We began with an antibody Fv whose loops sat across a largely helical, acidic face of TsaE, a tRNA threonylcarbamoyladenosine biosynthesis protein from Zoogloea. Every structure and binding effect here was a computed estimate, and none was measured.

The target sequence: MHLLDESATLSIGERLAKALPDRLTIHLIGDLGAGKTTLCRGLLRGLGYLGKVKSPTYTLVEPYKDSRIVVYHFDFYRFTDANEFLEAGLDEYFEGSGIRLVEWPERAQPFLPEADLEIRLQIDSGGGRTLTLLPLSPEGRKCLQNLDSS

The starting design: VH: EVQLVQSGAEVKKPGASVKVSCKASGYTSTLGHIHWVRQAPGQGLEWIGGIYTRVRFTKYRQKFQGRVTMTADTSTSTVYMELSSLRSEDTAVYYCARLIFSPGPDFERQRMAVWGQGTLVTVSS VL: DVQVTQSPSSLSASVGDRVTITCRSSQSILNRFGRTYLSWYLHKPGKAPQLLIYEVSNRDSGVPDRFSGSGSGTDFTLTISSLQPEDFATYYCMQDLDAIYTFGQGTKVEIK

Co-folded model of the target and the binder:
């Protein structure tokens, strides 16, 4: 799927919000500036969150409880050791209902729970983005089916 | 409310092994991060190690490395601590404890707040 | 490993006394997240340890306000403002740096 600009990335996030179940783990893959946080912002907007969205690079996690579905937004960009995931108790956020949006998931392997859906954002040579959605579980497949039919 | 219930007292000979269980019960039976702490007679509290039950990851104090093994059975909400090559100085009360995580300003605050009742292990010839 | 040393190792006191226990770490325990995981426990024979104070100064749920914690760097203090009959116990500080836990040797508070 090709995305022309930031507005297109926001729009896909908003569409994805309509396709979400009450529990899903999403891994976001892409370089700095690829649009991962923009996608998160669109998704949160689609869930009714009206505030600012910044990637939690220093805080590691930002919970959003004012949205239709609780969202936990993670960013592991600054991890130097995957053990930090366990030492910070972040595995506790993966129990129960809610959506987990994980930026830089590779920095927390092998301790990070498996994703239901992987979303890859690649910067195109022409300035746009290529978005790829890979379902990794039955829940991820259902979510992708709901997204395609909306 | 989570409670931790440990297995009963054990008497062992030097060179043997002991396996102590720690079962989570209560409103939610999730295990989380379980740590083991012991107290030998006349001594203070000593951390042995911990297990991160959502992943297969353990961390042990160096002096116990090679003699201790911690495992979890999530289907029964039970953690086990096995200590091998027992010596008389391993005579102690062994406690399991769970870290509880609470919201904080930039980071989850963490507390070792839920403790099992303790298991006396006696090593004597 | 970081070591922590408590002072005094024991004390005798009466109900109503103000009690102060110190804990000194062998190095700074400010972690890579900018937090200081220093805790205080009460322990009585035949019972599990009881958390009193976590992260230097926060009382655990249900802990009376006569217990307070303070400190920074390598020096930490537990204060009991007015000792009660149930407070005669052994007190431990515990540090957690990078998920390696160390207890102080304990401070036994005895009735005079």

HC and LC mark the binder's heavy and light chains, numbered sequentially rather than by an antibody scheme. In CDR-H2, HC Tyr52, Val55 and Phe57 gathered around target Leu86, while HC Arg54 paired with target Glu95. CDR-H3 lay against target Leu60, Glu92 and Tyr93, and LC Arg32 formed salt bridges to target Glu84 and Glu87. Each step was compared with the incumbent, the best design so far.

The short version for our first step, HC R54S/F57A: worse predicted binding. Arginine had supplied the salt bridge to target Glu95, and phenylalanine had covered target Leu86 and Phe111. The variant could not be placed reliably, so its contacts were unknown, and this step could not apportion blame.

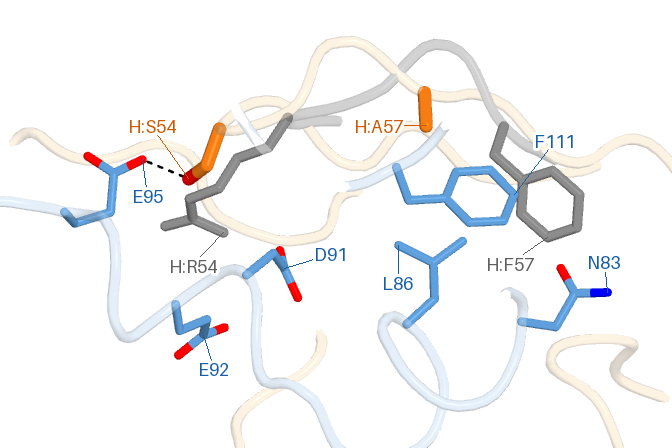
HC R54S/F57A, with old side chains in gray, new ones in orange, and target residues including Leu86, Glu95 and Phe111 in blue. Here and below, any dashes link polar atoms that lie close in one sampled model; the text follows the consensus of the predictions, so the two can differ.

For HC V55W with LC A99K, the predicted effect on binding was unfavorable. The valine had rested on target Leu86 and Phe111, while the alanine, in CDR-L3, had grazed target Glu87. No trustworthy pose emerged to show whether either larger side chain fitted.

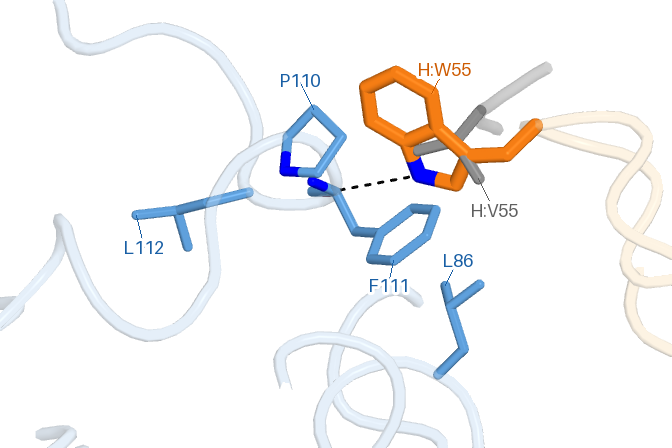
HC V55W beside target Leu86, Pro110, Phe111 and Leu112.

Following HC K59H, the binder was expected to hold less tightly. This CDR-H2 lysine had formed a salt bridge with target Glu87. Histidine, shorter and mostly neutral, was presumably a poor substitute, though the new pose was too uncertain to tell.

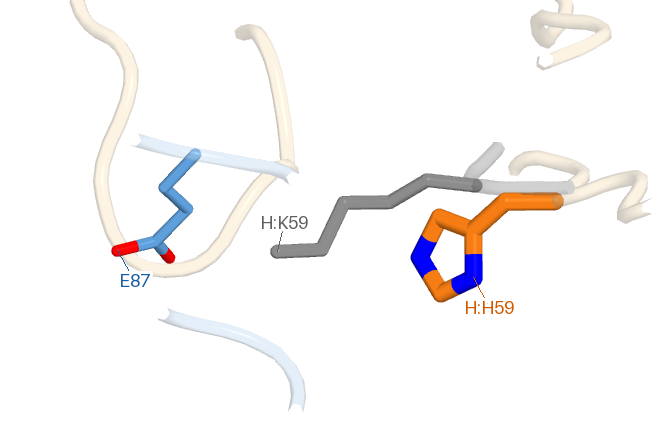
HC K59H beside target Glu87.

The short version for HC R54S alone: binding was predicted to weaken. Arginine had lain against target Asp91 and Glu95, which a small serine probably could not reach as well. Again the placement was unreliable, but this mutation hurt even without its earlier partner.

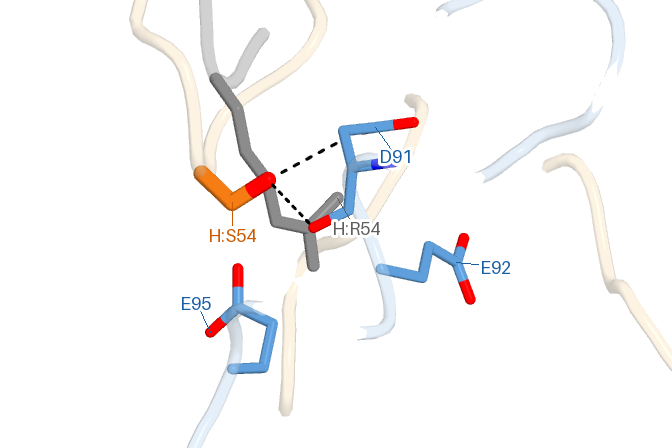
HC R54S with target Asp91, Glu92 and Glu95.

For HC F107L/E108L, in CDR-H3, the computed effect was favorable, and the pair entered the incumbent. HC Leu107 kept the phenylalanine's contact with target Leu60, though not with Ala88. HC Leu108 still leaned on target Tyr93 without the glutamate's hydrogen bond, and HC Arg98 lost its salt bridge to target Glu92. Those losses did not explain the gain. Removing a negative charge near an acidic surface may have helped, but neither mutation was tested alone.

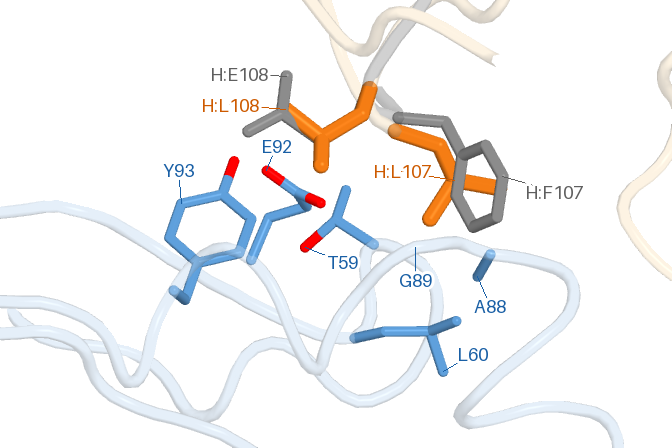
HC F107L/E108L with target Leu60, Ala88, Glu92 and Tyr93.

Following HC R54N, the modelled binding weakened. In the incumbent, arginine formed salt bridges with both target Asp91 and Glu95. Asparagine touched both and hydrogen-bonded to Asp91, but the bridges went, as did the contact between HC Val55 and target Leu86. A short amide apparently could not make up the difference.

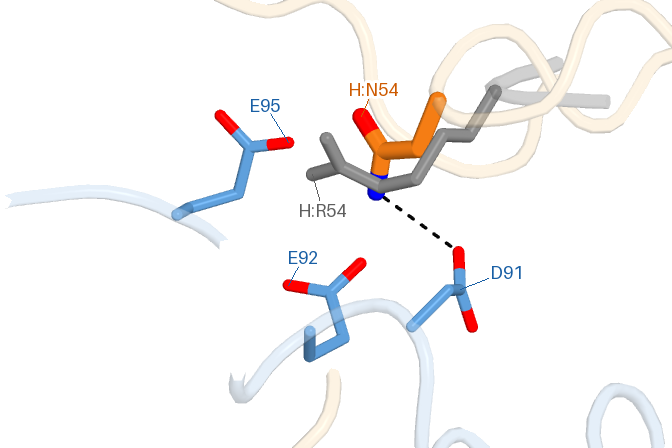
HC R54N with target Asp91, Glu92 and Glu95.

The short version for LC A99L: better predicted binding, so it was carried forward. Where alanine had only brushed target Glu87, leucine settled against Asn83, Leu86 and Glu87. Both it and LC Asp98 gained backbone hydrogen bonds to that glutamate. The fuller fit plausibly outweighed a new close approach between the negative charges of LC Asp96 and target Glu87.

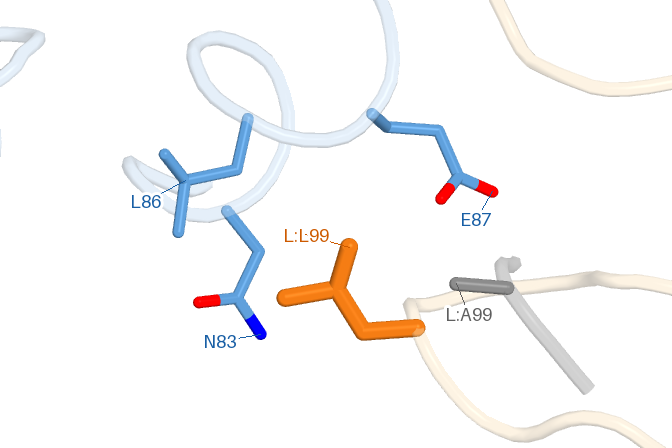
LC A99L with target Asn83, Leu86 and Glu87.

For LC Y37L/D96G, the predicted effect was essentially null, and the incumbent stayed. In CDR-L1, leucine pressed on target Glu87, which tyrosine had only skimmed, while glycine removed the like charge from CDR-L3. LC Asn31 gained a hydrogen bond to target Glu87, but LC Leu99 lost its own, so gains and losses may have cancelled.

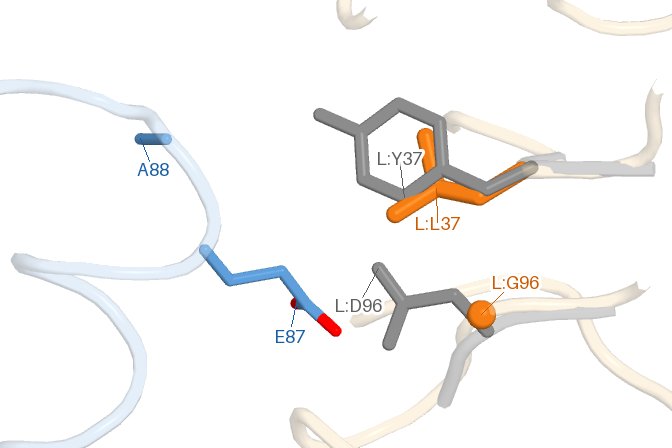
LC Y37L/D96G with target Glu87 and Ala88.

Following HC D106S, the binder was predicted to hold more tightly, and it became the incumbent. The aspartate had by then no stable partner. Serine made a backbone hydrogen bond to target Tyr93, as did HC Leu108, although LC Phe33 left target Glu84. Perhaps a small, neutral residue let CDR-H3 settle closer to the acidic surface.

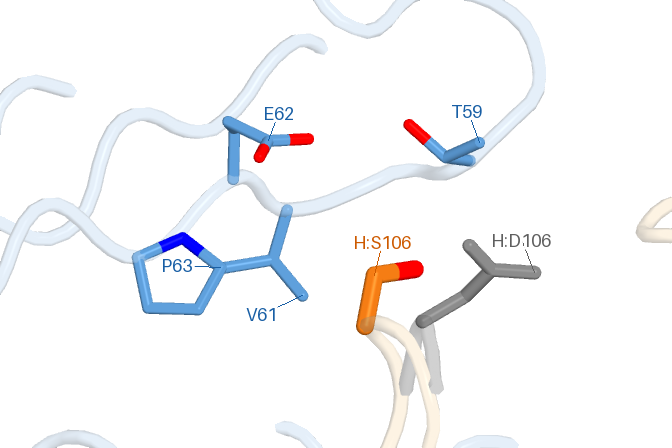
HC D106S, with the old binder laid onto the new pose, near target Thr59, Val61, Glu62 and Pro63.

The short version for HC Q110R: binding was expected to worsen. Both residues hydrogen-bonded from CDR-H3 to the backbone of target Glu87. Despite some gains elsewhere, both backbone bonds to target Tyr93 disappeared, and LC Tyr37 stopped packing against target Glu87. The bulkier arginine may have unsettled its neighbors, however suitable its charge looked.

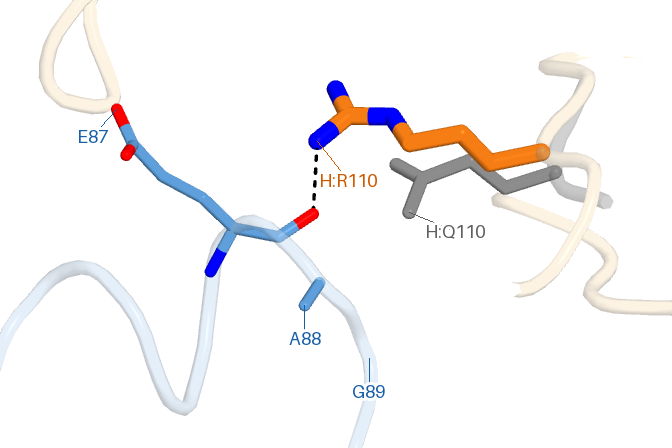
HC Q110R with target Glu87, Ala88 and Gly89.

For HC R54Y, the computed effect was roughly neutral, so arginine remained. Tyrosine gave up salt bridges to target Asp91, Glu92 and Glu95, yet lay against all three. The backbone bonds to target Tyr93 went, while HC His33 and Phe101 gained packing. Broad contact could apparently stand in for charge here.

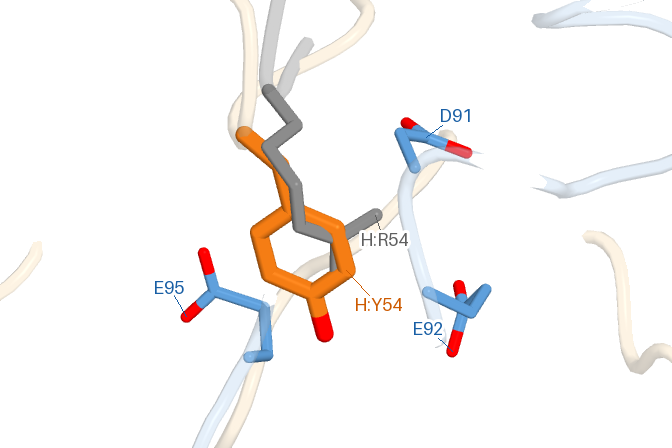
HC R54Y with target Asp91, Glu92 and Glu95.

Following HC R54H with LC L99D, the expected grip was looser. Histidine traded arginine's salt bridges for hydrogen bonds to target Glu92 and Glu95. Aspartate lost leucine's contacts with target Asn83 and Leu86 and its backbone bond to Glu87, leaving acid against acid. HC Val55 also came away from target Leu86 and Phe111. Either mutation could have been responsible.

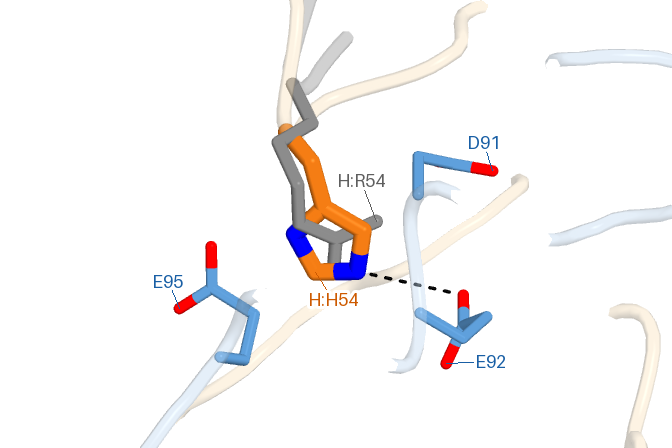
HC R54H with target Asp91, Glu92 and Glu95.

The short version for LC R32K: no predicted change, and it was not kept. Lysine preserved this CDR-L1 arginine's hydrogen bond to target Thr80 and salt bridge to Glu84, as a similarly long, positive side chain might. Only the packing against Thr80 was lost.

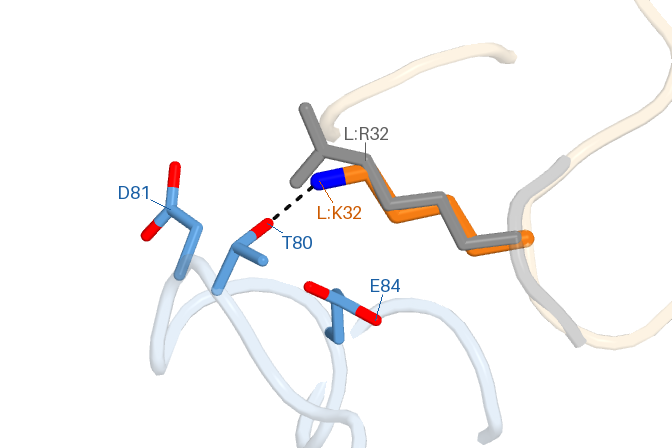
LC R32K with target Thr80, Asp81 and Glu84.

For HC Y52M, the predicted effect was strongly unfavorable. Tyrosine had rested on target Leu86, whereas methionine found no lasting contact. The losses spread to the bridge from HC Arg54 to target Asp91 and the bond from HC Leu108 to target Tyr93. The rigid ring probably braced the interface in a way a flexible chain could not.

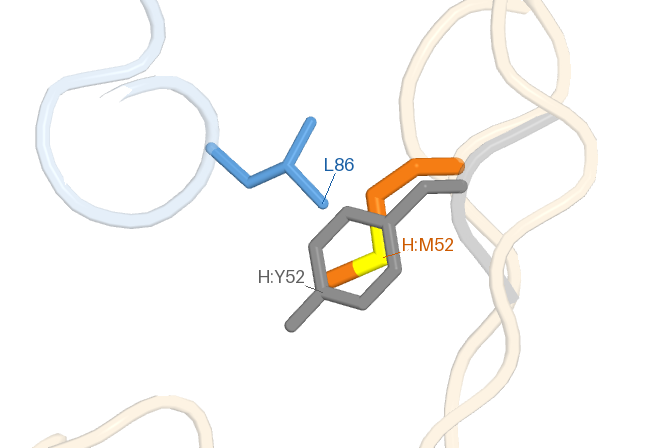
HC Y52M beside target Leu86.

Following HC F57I, the binder was modelled as holding less tightly. Phenylalanine had spanned target Leu86 and Phe111, but isoleucine reached only Phe111, and both backbone bonds to target Tyr93 were lost. Being hydrophobic was seemingly not enough without the ring's breadth.

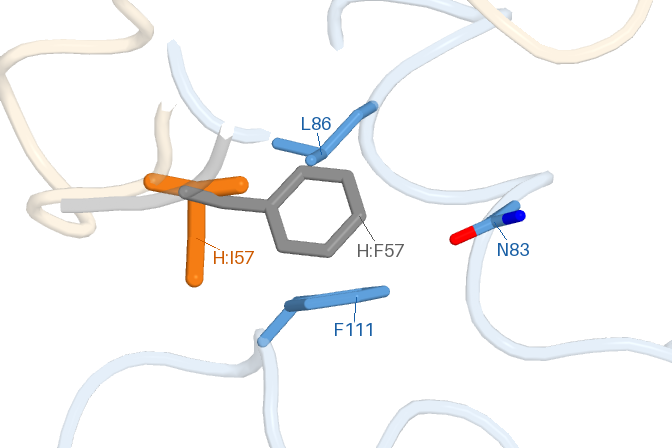
HC F57I with target Asn83, Leu86 and Phe111.

The short version for LC R32D: no change expected, leaving the incumbent in place. Aspartate lost the salt bridge to target Glu84 and scarcely reached Thr80, and the backbone bonds to target Tyr93 went too. A new hydrogen bond from LC Asn31 to target Glu84, with added packing by HC His33 and Phe101, may have compensated.

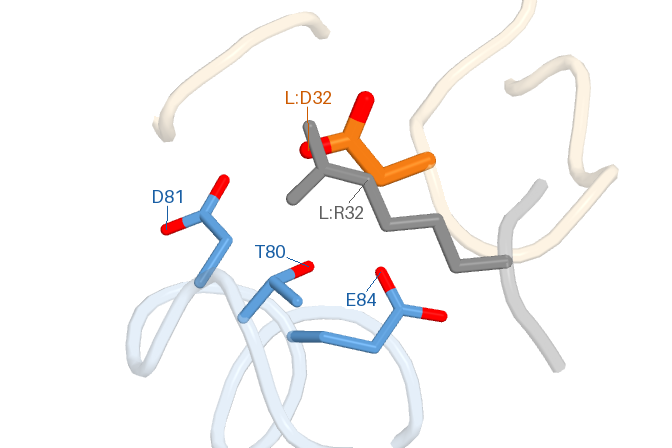
LC R32D with target Thr80, Asp81 and Glu84.

For HC R54K, the computed effect was about nil, and the incumbent stood. Lysine dropped the bridges to target Asp91 and Glu92 but kept both packing and a salt bridge at Glu95. For a long side chain, that apparently sufficed.

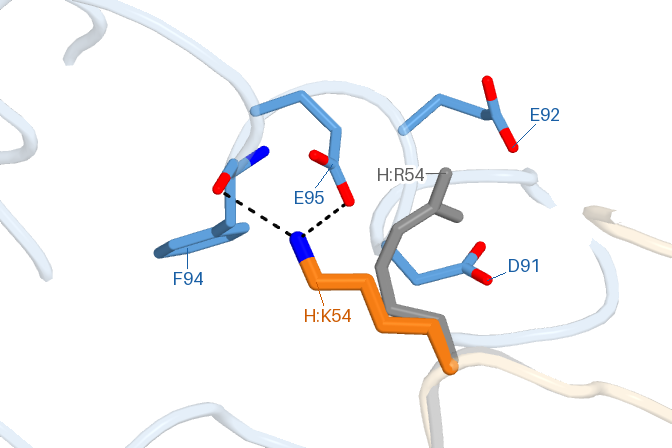
HC R54K with target Asp91, Glu92, Phe94 and Glu95.

The best design overall thus carried HC D106S/F107L/E108L and LC A99L. It was predicted to bind far better than the start, with a confidently modelled interface.

Its sequence: VH: EVQLVQSGAEVKKPGASVKVSCKASGYTSTLGHIHWVRQAPGQGLEWIGGIYTRVRFTKYRQKFQGRVTMTADTSTSTVYMELSSLRSEDTAVYYCARLIFSPGPSLLRQRMAVWGQGTLVTVSS VL: DVQVTQSPSSLSASVGDRVTITCRSSQSILNRFGRTYLSWYLHKPGKAPQLLIYEVSNRDSGVPDRFSGSGSGTDFTLTISSLQPEDFATYYCMQDLDLIYTFGQGTKVEIK

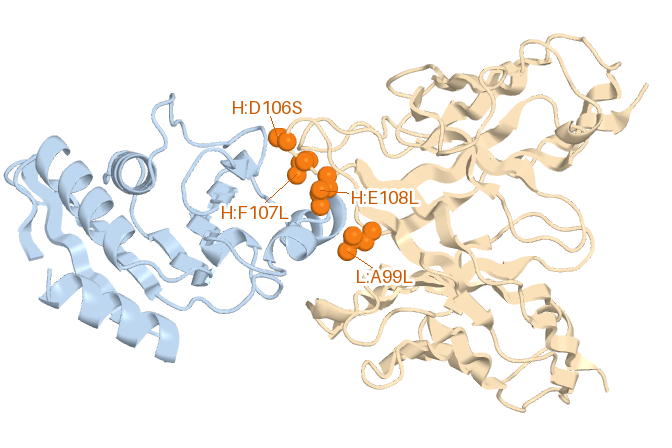
The whole final complex, with the target pale blue, the binder pale orange, and side chains that differ from the start as orange spheres.

So what did this target want? The predictions favored hydrophobic cover around target Leu86 and Phe111: aromatic rings at HC 52 above all and at HC 57, with HC Val55 alongside and leucine at LC 99. Facing target Asp91, Glu92 and Glu95, they favored reach at HC 54, where arginine, lysine and tyrosine fared alike. In CDR-H3 they preferred serine at HC 106 and, judged as a pair, leucines at HC 107 and 108, against target Leu60 and Tyr93. LC 32 tolerated either charge.

The predictions argued against short polar residues at HC 54, removing either CDR-H2 ring, restoring the aspartate at HC 106 and, at least in the starting design, histidine at HC 59. Nor did they reward arginine at HC 110. Even on this acidic surface, a positive charge seemed useful only where the side chain also fitted.